Mutations in an antibody Fv modelled against a LysR family protein

The target was a regulatory helix-turn-helix LysR family protein from Stella, possibly a single domain of it: MPSDEDAIRQQLRQRNLEAFRIVCETGSVTRAAERLKLSQPAVSQLIARIERSFGLRLFDRGLGRRLEATPAARALYLDVCRTLDAMARLEAAAVSLAKTRPAVKAGYGSDLSFYGD

The starting Fv, numbered sequentially along each chain, was: VH: EVQLQESGPSLVKPSQTLSLTCSVTGDSITSGLWSWIRKFPGNKLEYMGYILSMGWTFYHPSLKSRISITRDTSKNQYYLQLNSVTTEDTATYYCARGLLEYWGQGTSVTVSS VL: DIVLTQSPATLSVTPGDSVSLSCRASQSVSNILHWYQQKSHESPRLLIKYASLSMSGIPSRFSGSGSGTDFTLSINSVETEDFGMYFCQQSLNDAFTFGGGTKLEIK

In silico complex, binder last:
Amino acid sequence: MPSDEDAIRQQLRQRNLEAFRIVCETGSVTRAAERLKLSQPAVSQLIARIERSFGLRLFDRGLGRRLEATPAARALYLDVCRTLDAMARLEAAAVSLAKTRPAVKAGYGSDLSFYGD
Amino acid sequence: EVQLQESGPSLVKPSQTLSLTCSVTGDSITSGLWSWIRKFPGNKLEYMGYILSMGWTFYHPSLKSRISITRDTSKNQYYLQLNSVTTEDTATYYCARGLLEYWGQGTSVTVSS
Amino acid sequence: DIVLTQSPATLSVTPGDSVSLSCRASQSVSNILHWYQQKSHESPRLLIKYASLSMSGIPSRFSGSGSGTDFTLSINSVETEDFGMYFCQQSLNDAFTFGGGTKLEIK
């Protein structure tokens, strides 16, 4: 089995971080499942895996089926938001570059310059 | 596109409670982080606190439990209550979403006898 | 609280000048420092996040730099629509704080 650091690293995927963020914000596996286009059992297993891999209790069961974020989850919440923001920036940059990529076989002096849109 | 709009009284008497509403359109407050900020005369900005849609709150320590932030997800609104106001609470109040990417227009509140 | 100190308090310039605005934090905030512009009768507008990352639609004459405790917002060739207040803000923890602002005004 991978080491504890390897297990944590495997949970630092965009989908996992998005599920964590949405559950922190809503207390709802159902809402996270809806937004991620996943089943509720898939989101529940994902959260349980994150907790086990991090070695942290991140959510407690609140009233009804609501989850409440623990102090550990709140401490990670801003870091997760910033990480997802960075991933979104990378995606936007890649899309922009692909959009401005000159045709290499166009017959004009190809220019790989990026104009920033 | 998210839009936020503050509403509430423009004049409040000292010792009363200031109550403001932030109405959100273009996104649902059933997720996300929802903030209140104020700007004093003299252009000083103060972060007041936030609510997550599940009801978890953070309040800036300087507001010493005078502050309450609540929400009503069915109305897509969240609220500020600031108790026991004084003239030092005169400010423009803003609601904002996320890590302060989207701001409302602001509403001017004067605390005066 | 993490105190953000902005200098100068007022910066008087002629359109076309290039300027730098300073923000110093009382403790390291890594790169988690953001810049806002606020013109008269408007809401603050986020210009730069994470010290150096320009928001979409912000003119290229605005740029940010720095990390840790010392940060700079640079404006190359100031235009008349740039006059107003500029604030730095940190979000390292829940207790977000703003700097006192720099007023950029016409000389």
């Amino acid at each position: 089995m991978p080491s504890d650091e390897d297990a944590i690293r495997q949970q630092l995927r965009q989908r996992n971080l998005e599920a964590f963020r949405i559950v922190c914000e809503t207390g709802s596996v159902t809402r996270a499942a809806e937004r991620l286009k996943l089943s509720q059992p898939a989101v529940s297993q994902l959260i349980a895996r994150i907790e086990r891999s991090f070695g942290l209790r991140l959510f407690d069961r609140g009233l009804g089926r609501r989850l409440e974020a623990t102090p550990a989850a709140r401490a990670l919440y801003l870091d997760v938001c910033r990480t997802l923001d960075a991933m979104a920036r990378l995606e936007a940059a890649a899309v922009s570059l692909a959009k401005t990529r000159p045709a290499v076989k166009a017959g004009y002096g190809s220019d790989l310059s990026f104009y920033g849109d | 596109e998210v839009q936020l709009q503050e509403s509430g009284p423009s004049l409040v008497k000292p010792s009363q409670t200031l109550s403001l509403t932030c109405s959100v359109t273009g996104d649902s407050i059933t997720s996300g982080l929802w903030s209140w900020i104020r700007k004093f005369p003299g252009n000083k900005l103060e972060y007041m606190g936030y609510i997550l849609s599940m009801g978890w709150t953070f309040y800036h320590p300087s507001l010493k439990s005078r502050i309450s932030i609540t929400r009503d997800t069915s109305k897509n609104q969240y609220y500020l209550q600031l108790n026991s106001v004084t003239t030092e609470d005169t400010a423009t109040y803003y609601c904002a979403r996320g890590l302060l990417e989207y701001w409302g227009q602001g509403t001017s509140v004067t605390v005066s006898s | 609280d993490i105190v953000l100190t902005q200098s100068p308090a007022t910066l008087s310039v002629t359109p076309g000048d290039s300027v730098s605005l300073s923000c110093r934090a009382s403790q390291s905030v890594s790169n988690i420092l953001h810049w806002y512009q606020q013109k008269s009768h408007e809401s603050p507008r986020l210009l730069i996040k994470y010290a150096s990352l320009s928001m979409s639609g912000i003119p290229s004459r605005f740029s940010g730099s720095g990390s840790g405790t010392d940060f700079t917002l640079s404006i190359n060739s100031v235009e008349t629509e740039d006059f107003g207040m500029y604030f730095c803000q940190q979000s390292l923890n829940d207790a977000f704080t703003f700097g006192g602002g720099t007023k950029l005004e016409i000389k």

All structures, and every verdict on whether a mutation helped, harmed or preserved binding, came from computation rather than measurement.

The first mutant combined heavy Trp56Gln and Phe58Asp in CDR-H2. Trp56 had rested against target Ala69 and Arg74, while Phe58 had no consistent contact. Against the starting design, which served as the initial reference, the pair lost on predicted binding. The mutant could not be placed reliably on the target. Loss of the broad indole surface was a plausible cause, although the mutations were not tested separately.

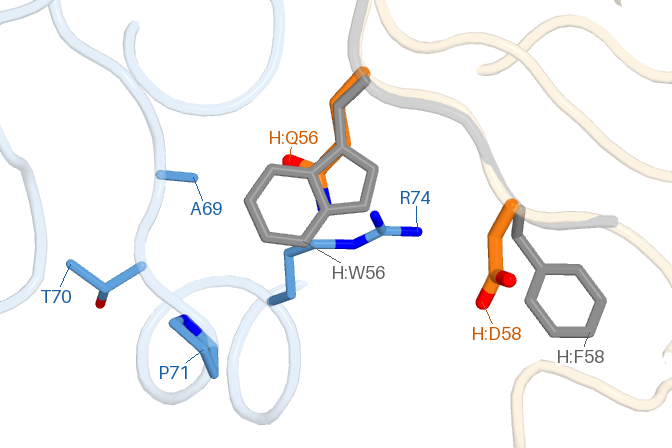
Heavy Trp56Gln and Phe58Asp overlaid on the earlier pose near target Ala69 and Arg74, with old side chains gray, new ones orange and target residues blue. Each close-up shows one of several predicted models, with close polar atoms joined by dashes; the discussion ignores those that don't recur across predictions.

Light Ile32Tyr and Asp94Glu altered a CDR-L1 residue lying against target Arg82 and a CDR-L3 residue that grazed target Leu78. With both in place, the binder was predicted to underperform the reference. No dependable binding geometry emerged. Either larger side chain may have fitted poorly.

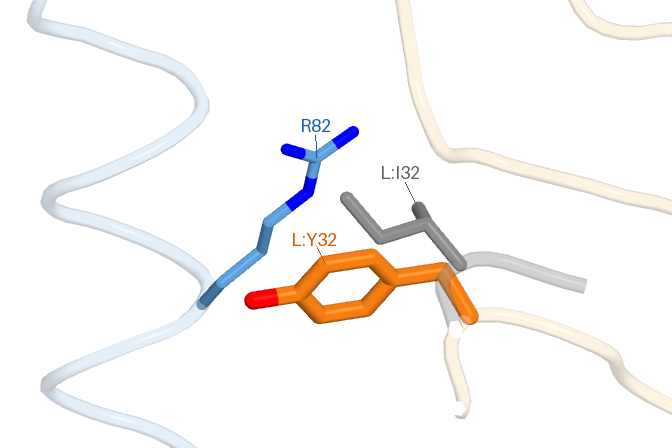
Light Ile32Tyr beside target Arg82.

Heavy Met54Ser shortened a CDR-H2 residue that lay across target Glu25, Thr26 and Gly27 and whose backbone hydrogen-bonded to Arg66 and the Glu25 backbone. Introducing it increased the predicted affinity, and this mutant became the reference. Ser54 kept the Glu25 bond and Thr26 contact and added a hydrogen bond to the target Cys24 backbone, while light Tyr50 reached target Arg89. A small hydroxyl side chain probably suited the exposed backbone at this helix end.

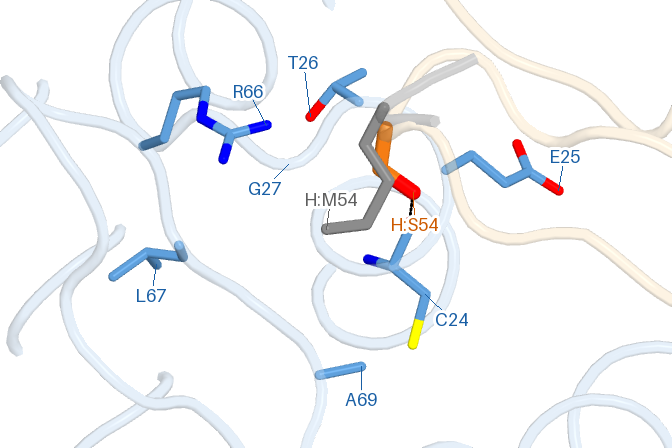
Heavy Met54Ser near target Cys24, Glu25, Thr26 and Arg66.

Light Phe96Thr replaced a CDR-L3 ring that had only brushed target Leu78. Against the reference, it lost on modelled binding by a wide margin. The complex could not be modelled with confidence. So slight a contact hardly explained the loss, and the ring may also have supported the loops where the heavy and light chains meet.

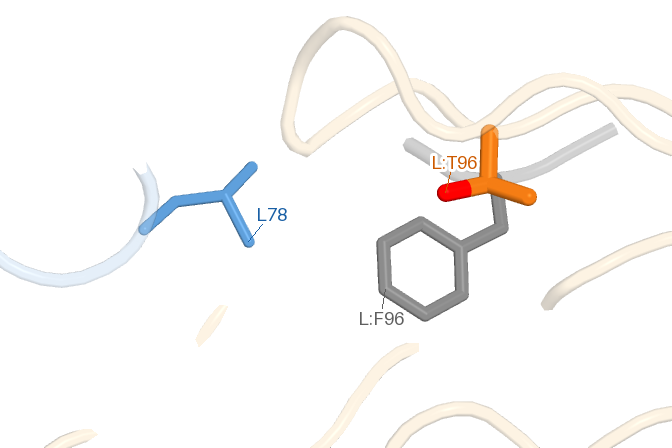
Light Phe96Thr near target Leu78.

Heavy Gly32Arg added a side chain in CDR-H1, where the glycine backbone hydrogen-bonded to target Glu25. With arginine in place, the binder was predicted to outperform the reference and so replaced it. The Glu25 bond remained, and heavy Thr30 gained a backbone hydrogen bond to target Arg35 as heavy Ser31 lost its bond there. An unfavorable proximity between heavy Glu101 and target Asp85 disappeared, but Arg32 sat near the like-charged target Arg21. These mixed changes did not clearly explain the gain.

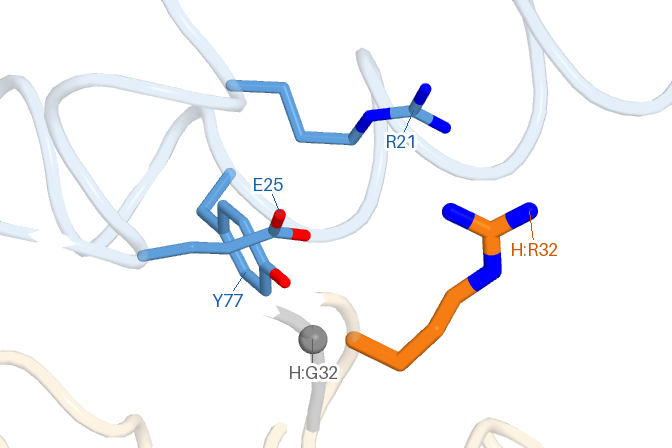
Heavy Gly32Arg among target Arg21, Glu25 and Tyr77.

Light Tyr50Phe removed the hydroxyl from a CDR-L2 residue that hydrogen-bonded to target Asp85 and lay against Arg82 and Arg89. The mutation decreased the computed affinity. Phe50 retained only the Arg82 contact, and the salt bridge from light Lys49 to target Asp85 also vanished. The hydroxyl probably helped hold this loop against the charged helix face.

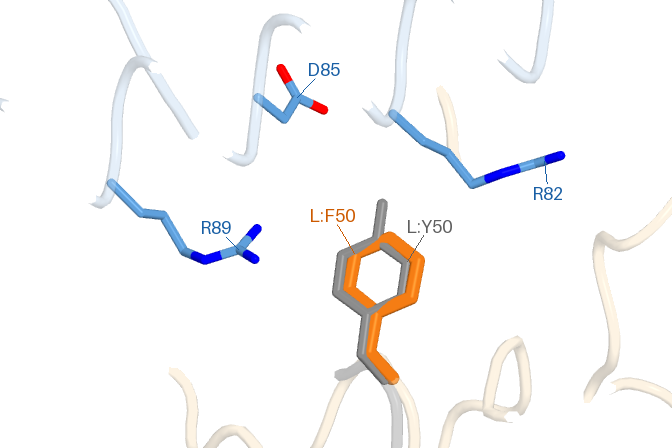
Light Tyr50Phe near target Arg82, Asp85 and Arg89.

Light Ser91Arg changed a CDR-L3 residue whose backbone hydrogen-bonded to target Arg82. Compared with the reference, it was predicted to bind more weakly. The bond survived, and heavy Arg32 no longer sat close to target Arg21, so the contacts offered no clear cause. A bulky, positive side chain may have been ill suited to the neighborhood of Arg82.

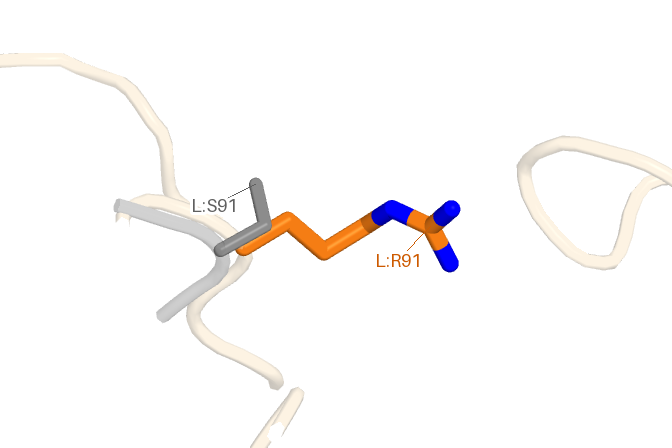
Light Ser91Arg, with no target residue close enough to be drawn.

Light Ser91Asp changed the same position, together with Leu92Lys at a neighbor that skimmed target Leu78 and Arg82. With this pair, the binder was expected to outperform the reference, and it became the new one. Both positions kept their contacts, while light Lys49 and Tyr50 lost their bonds to target Asp85 and Lys49 was no longer near the like-charged Arg89. Aspartate may have complemented the charge of Arg82, but no salt bridge appeared and neither mutation could be credited alone.

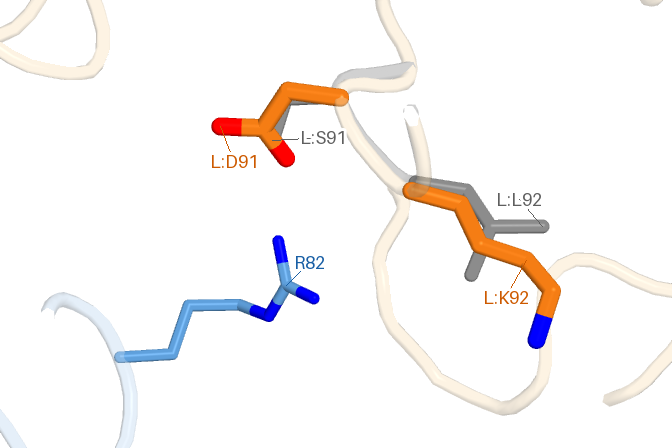
Light Ser91Asp and Leu92Lys near target Arg82.

Heavy Ser31Phe enlarged a CDR-H1 residue by then in only marginal contact with target Glu25 and Arg35. Introducing it left the predicted affinity about the same, and the reference was retained. The ring met target Ile22, Thr26 and Arg35, and light Lys49 regained its salt bridge, but heavy Leu52 lost contact with target Cys24. These changes may have offset each other.

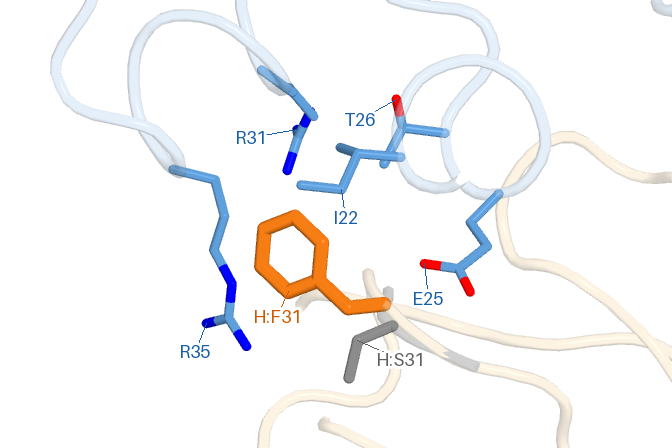
Heavy Ser31Phe near target Ile22, Thr26 and Arg35.

Heavy Ser31Thr was paired with heavy Ser54Asn, at the serine bonded to the backbone of target Cys24 and Glu25. Against the reference, the pair lost heavily on computed binding. Thr31 lay against target Arg35 and Asn54 kept both hydrogen bonds, although heavy Leu52 again lost target Cys24. The larger amide may have crowded the helix end, but the contacts did not account for so large a drop.

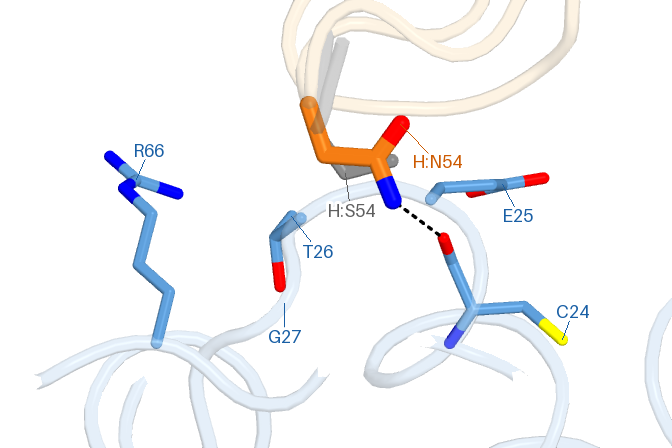
Heavy Ser54Asn near target Cys24, Glu25 and Thr26.

Light Asp91Tyr put a ring at the position whose backbone bonded to target Arg82. With it, the binder was predicted to fall short of the reference. Tyr91 kept the bond and leaned on Arg82, and light Lys49 and Tyr50 regained their bonds to target Asp85, while heavy Leu52 lost target Cys24. Taken with the arginine result, this suggested a preference for a small or acidic residue at light 91.

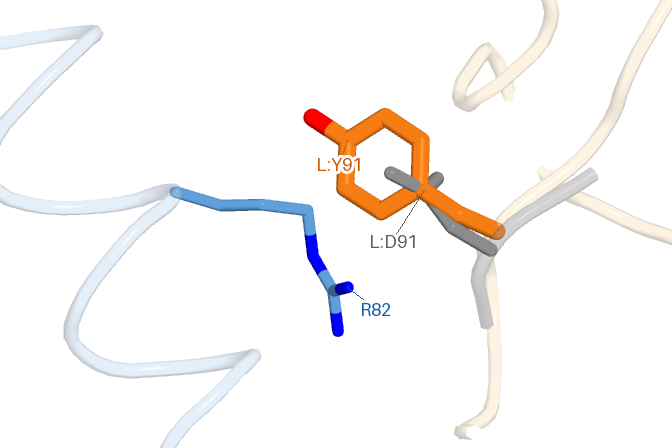
Light Asp91Tyr beside target Arg82.

Heavy Leu33Phe altered a CDR-H1 residue that lightly contacted target Tyr77 and Leu78. The mutation left the modelled affinity essentially unchanged and was not carried forward. Phe33 sat more fully against both residues, so this hydrophobic patch seemed to accept either side chain.

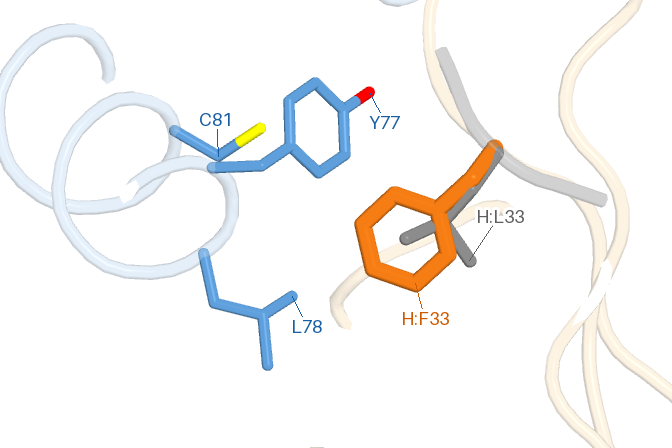
Heavy Leu33Phe near target Tyr77 and Leu78.

Heavy Thr30Asn and Ser31Val replaced a threonine that hydrogen-bonded to target Arg35 through backbone and side chain, and its loosely engaged neighbor. Against the reference, they were expected to lose on binding. Asn30 made only glancing contacts, while Val31 met target Ile22 and Arg35. The light chain's bonds to target Asp85 returned, but heavy Leu52 lost target Cys24 and heavy Ser53 lost a bond to target Glu25. The missing hydrogen bonds probably outweighed the gains.

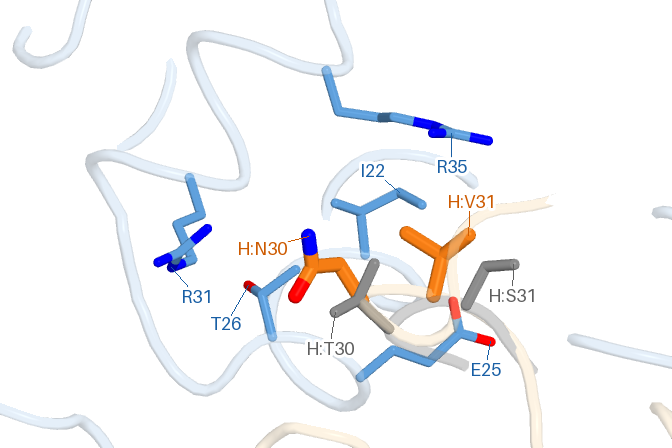
Heavy Thr30Asn and Ser31Val near target Ile22, Thr26 and Arg35.

Heavy Ser31Arg and Ser54Lys placed positive charges at the serines facing target Arg35 and the Cys24–Thr26 backbone, respectively. With both present, the binder was predicted to underperform the reference. Arg31 approached the like-charged Arg35, Lys54 held no stable contact, and heavy Ser53 lost both bonds to target Glu25. A new salt bridge from heavy Arg32 to Glu25 apparently could not make up for the repulsion and the detached loop.

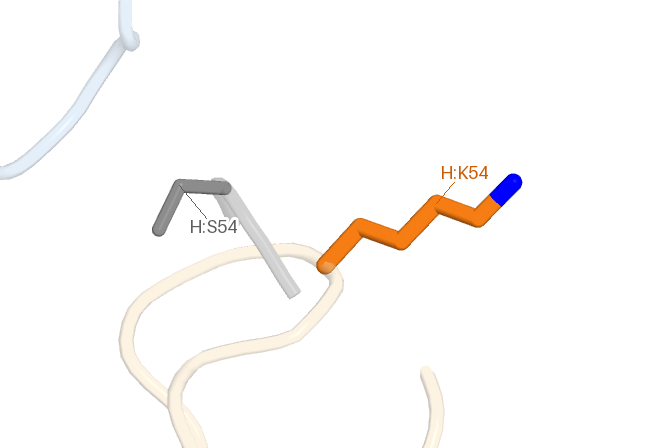
Heavy Ser54Lys, with the old binder overlaid on the new pose and no target residue close enough to be drawn.

Heavy Arg32Val replaced the arginine that sat near target Arg21 and bonded through its backbone to Glu25. Introducing valine decreased the predicted affinity. The bond persisted and the like-charge proximity was gone, leaving the result unexplained by contacts. Arginine may have offered longer-range attraction to Glu25 that neither glycine nor valine could.

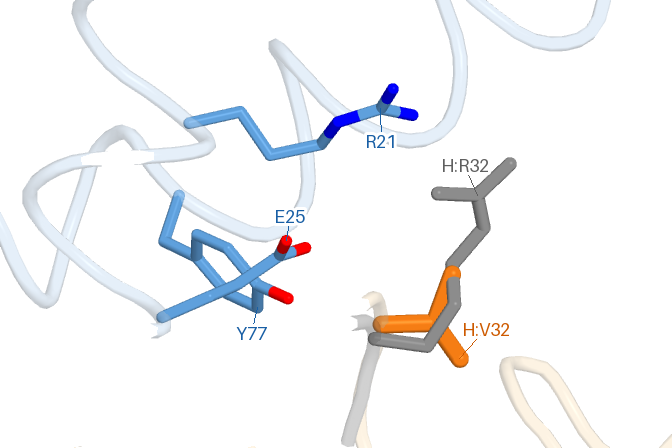
Heavy Arg32Val among target Arg21, Glu25 and Tyr77.

The best design carried heavy Gly32Arg and Met54Ser with light Ser91Asp and Leu92Lys. It was predicted to bind far better than the starting design, with moderate confidence in its interface.

Its sequence was: VH: EVQLQESGPSLVKPSQTLSLTCSVTGDSITSRLWSWIRKFPGNKLEYMGYILSSGWTFYHPSLKSRISITRDTSKNQYYLQLNSVTTEDTATYYCARGLLEYWGQGTSVTVSS VL: DIVLTQSPATLSVTPGDSVSLSCRASQSVSNILHWYQQKSHESPRLLIKYASLSMSGIPSRFSGSGSGTDFTLSINSVETEDFGMYFCQQDKNDAFTFGGGTKLEIK

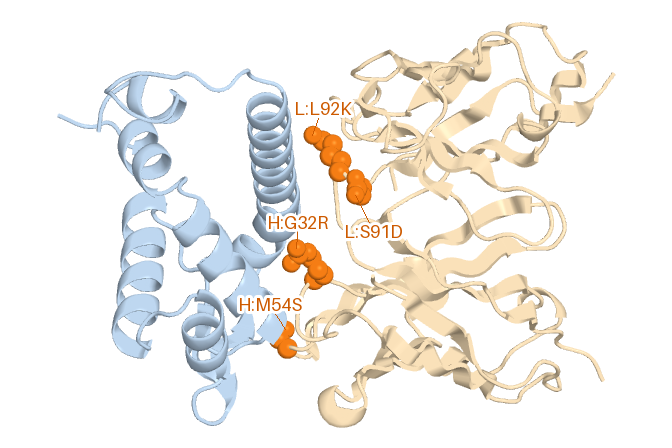
The final complex, with the target pale blue, the binder pale orange and the side chains that differ from the start as orange spheres.

Overall, the predictions favored a binder that hydrogen-bonded to target Cys24 and Glu25 through heavy Arg32, Ser53 and a small, polar Ser54, and to target Arg35 through heavy Thr30. Hydrophobic contact came from heavy Leu52 and Trp56 around target Tyr77, and from light Phe96 at target Leu78. Around target Arg82, the favored light residues were Ile32, Tyr50 and Asp91, the last accompanied by Lys92. Phenylalanine was tolerated at heavy 31 and 33, but extra contacts, including restored bonds to target Asp85, did not ensure a gain. The predictions disfavored bulky residues at light 91, valine at heavy 32, and loss of the light Phe96 ring or Tyr50 hydroxyl. On the less certain evidence of paired mutations, they also disfavored replacing heavy Thr30, Ser54 or Trp56, or placing a positive charge beside target Arg35.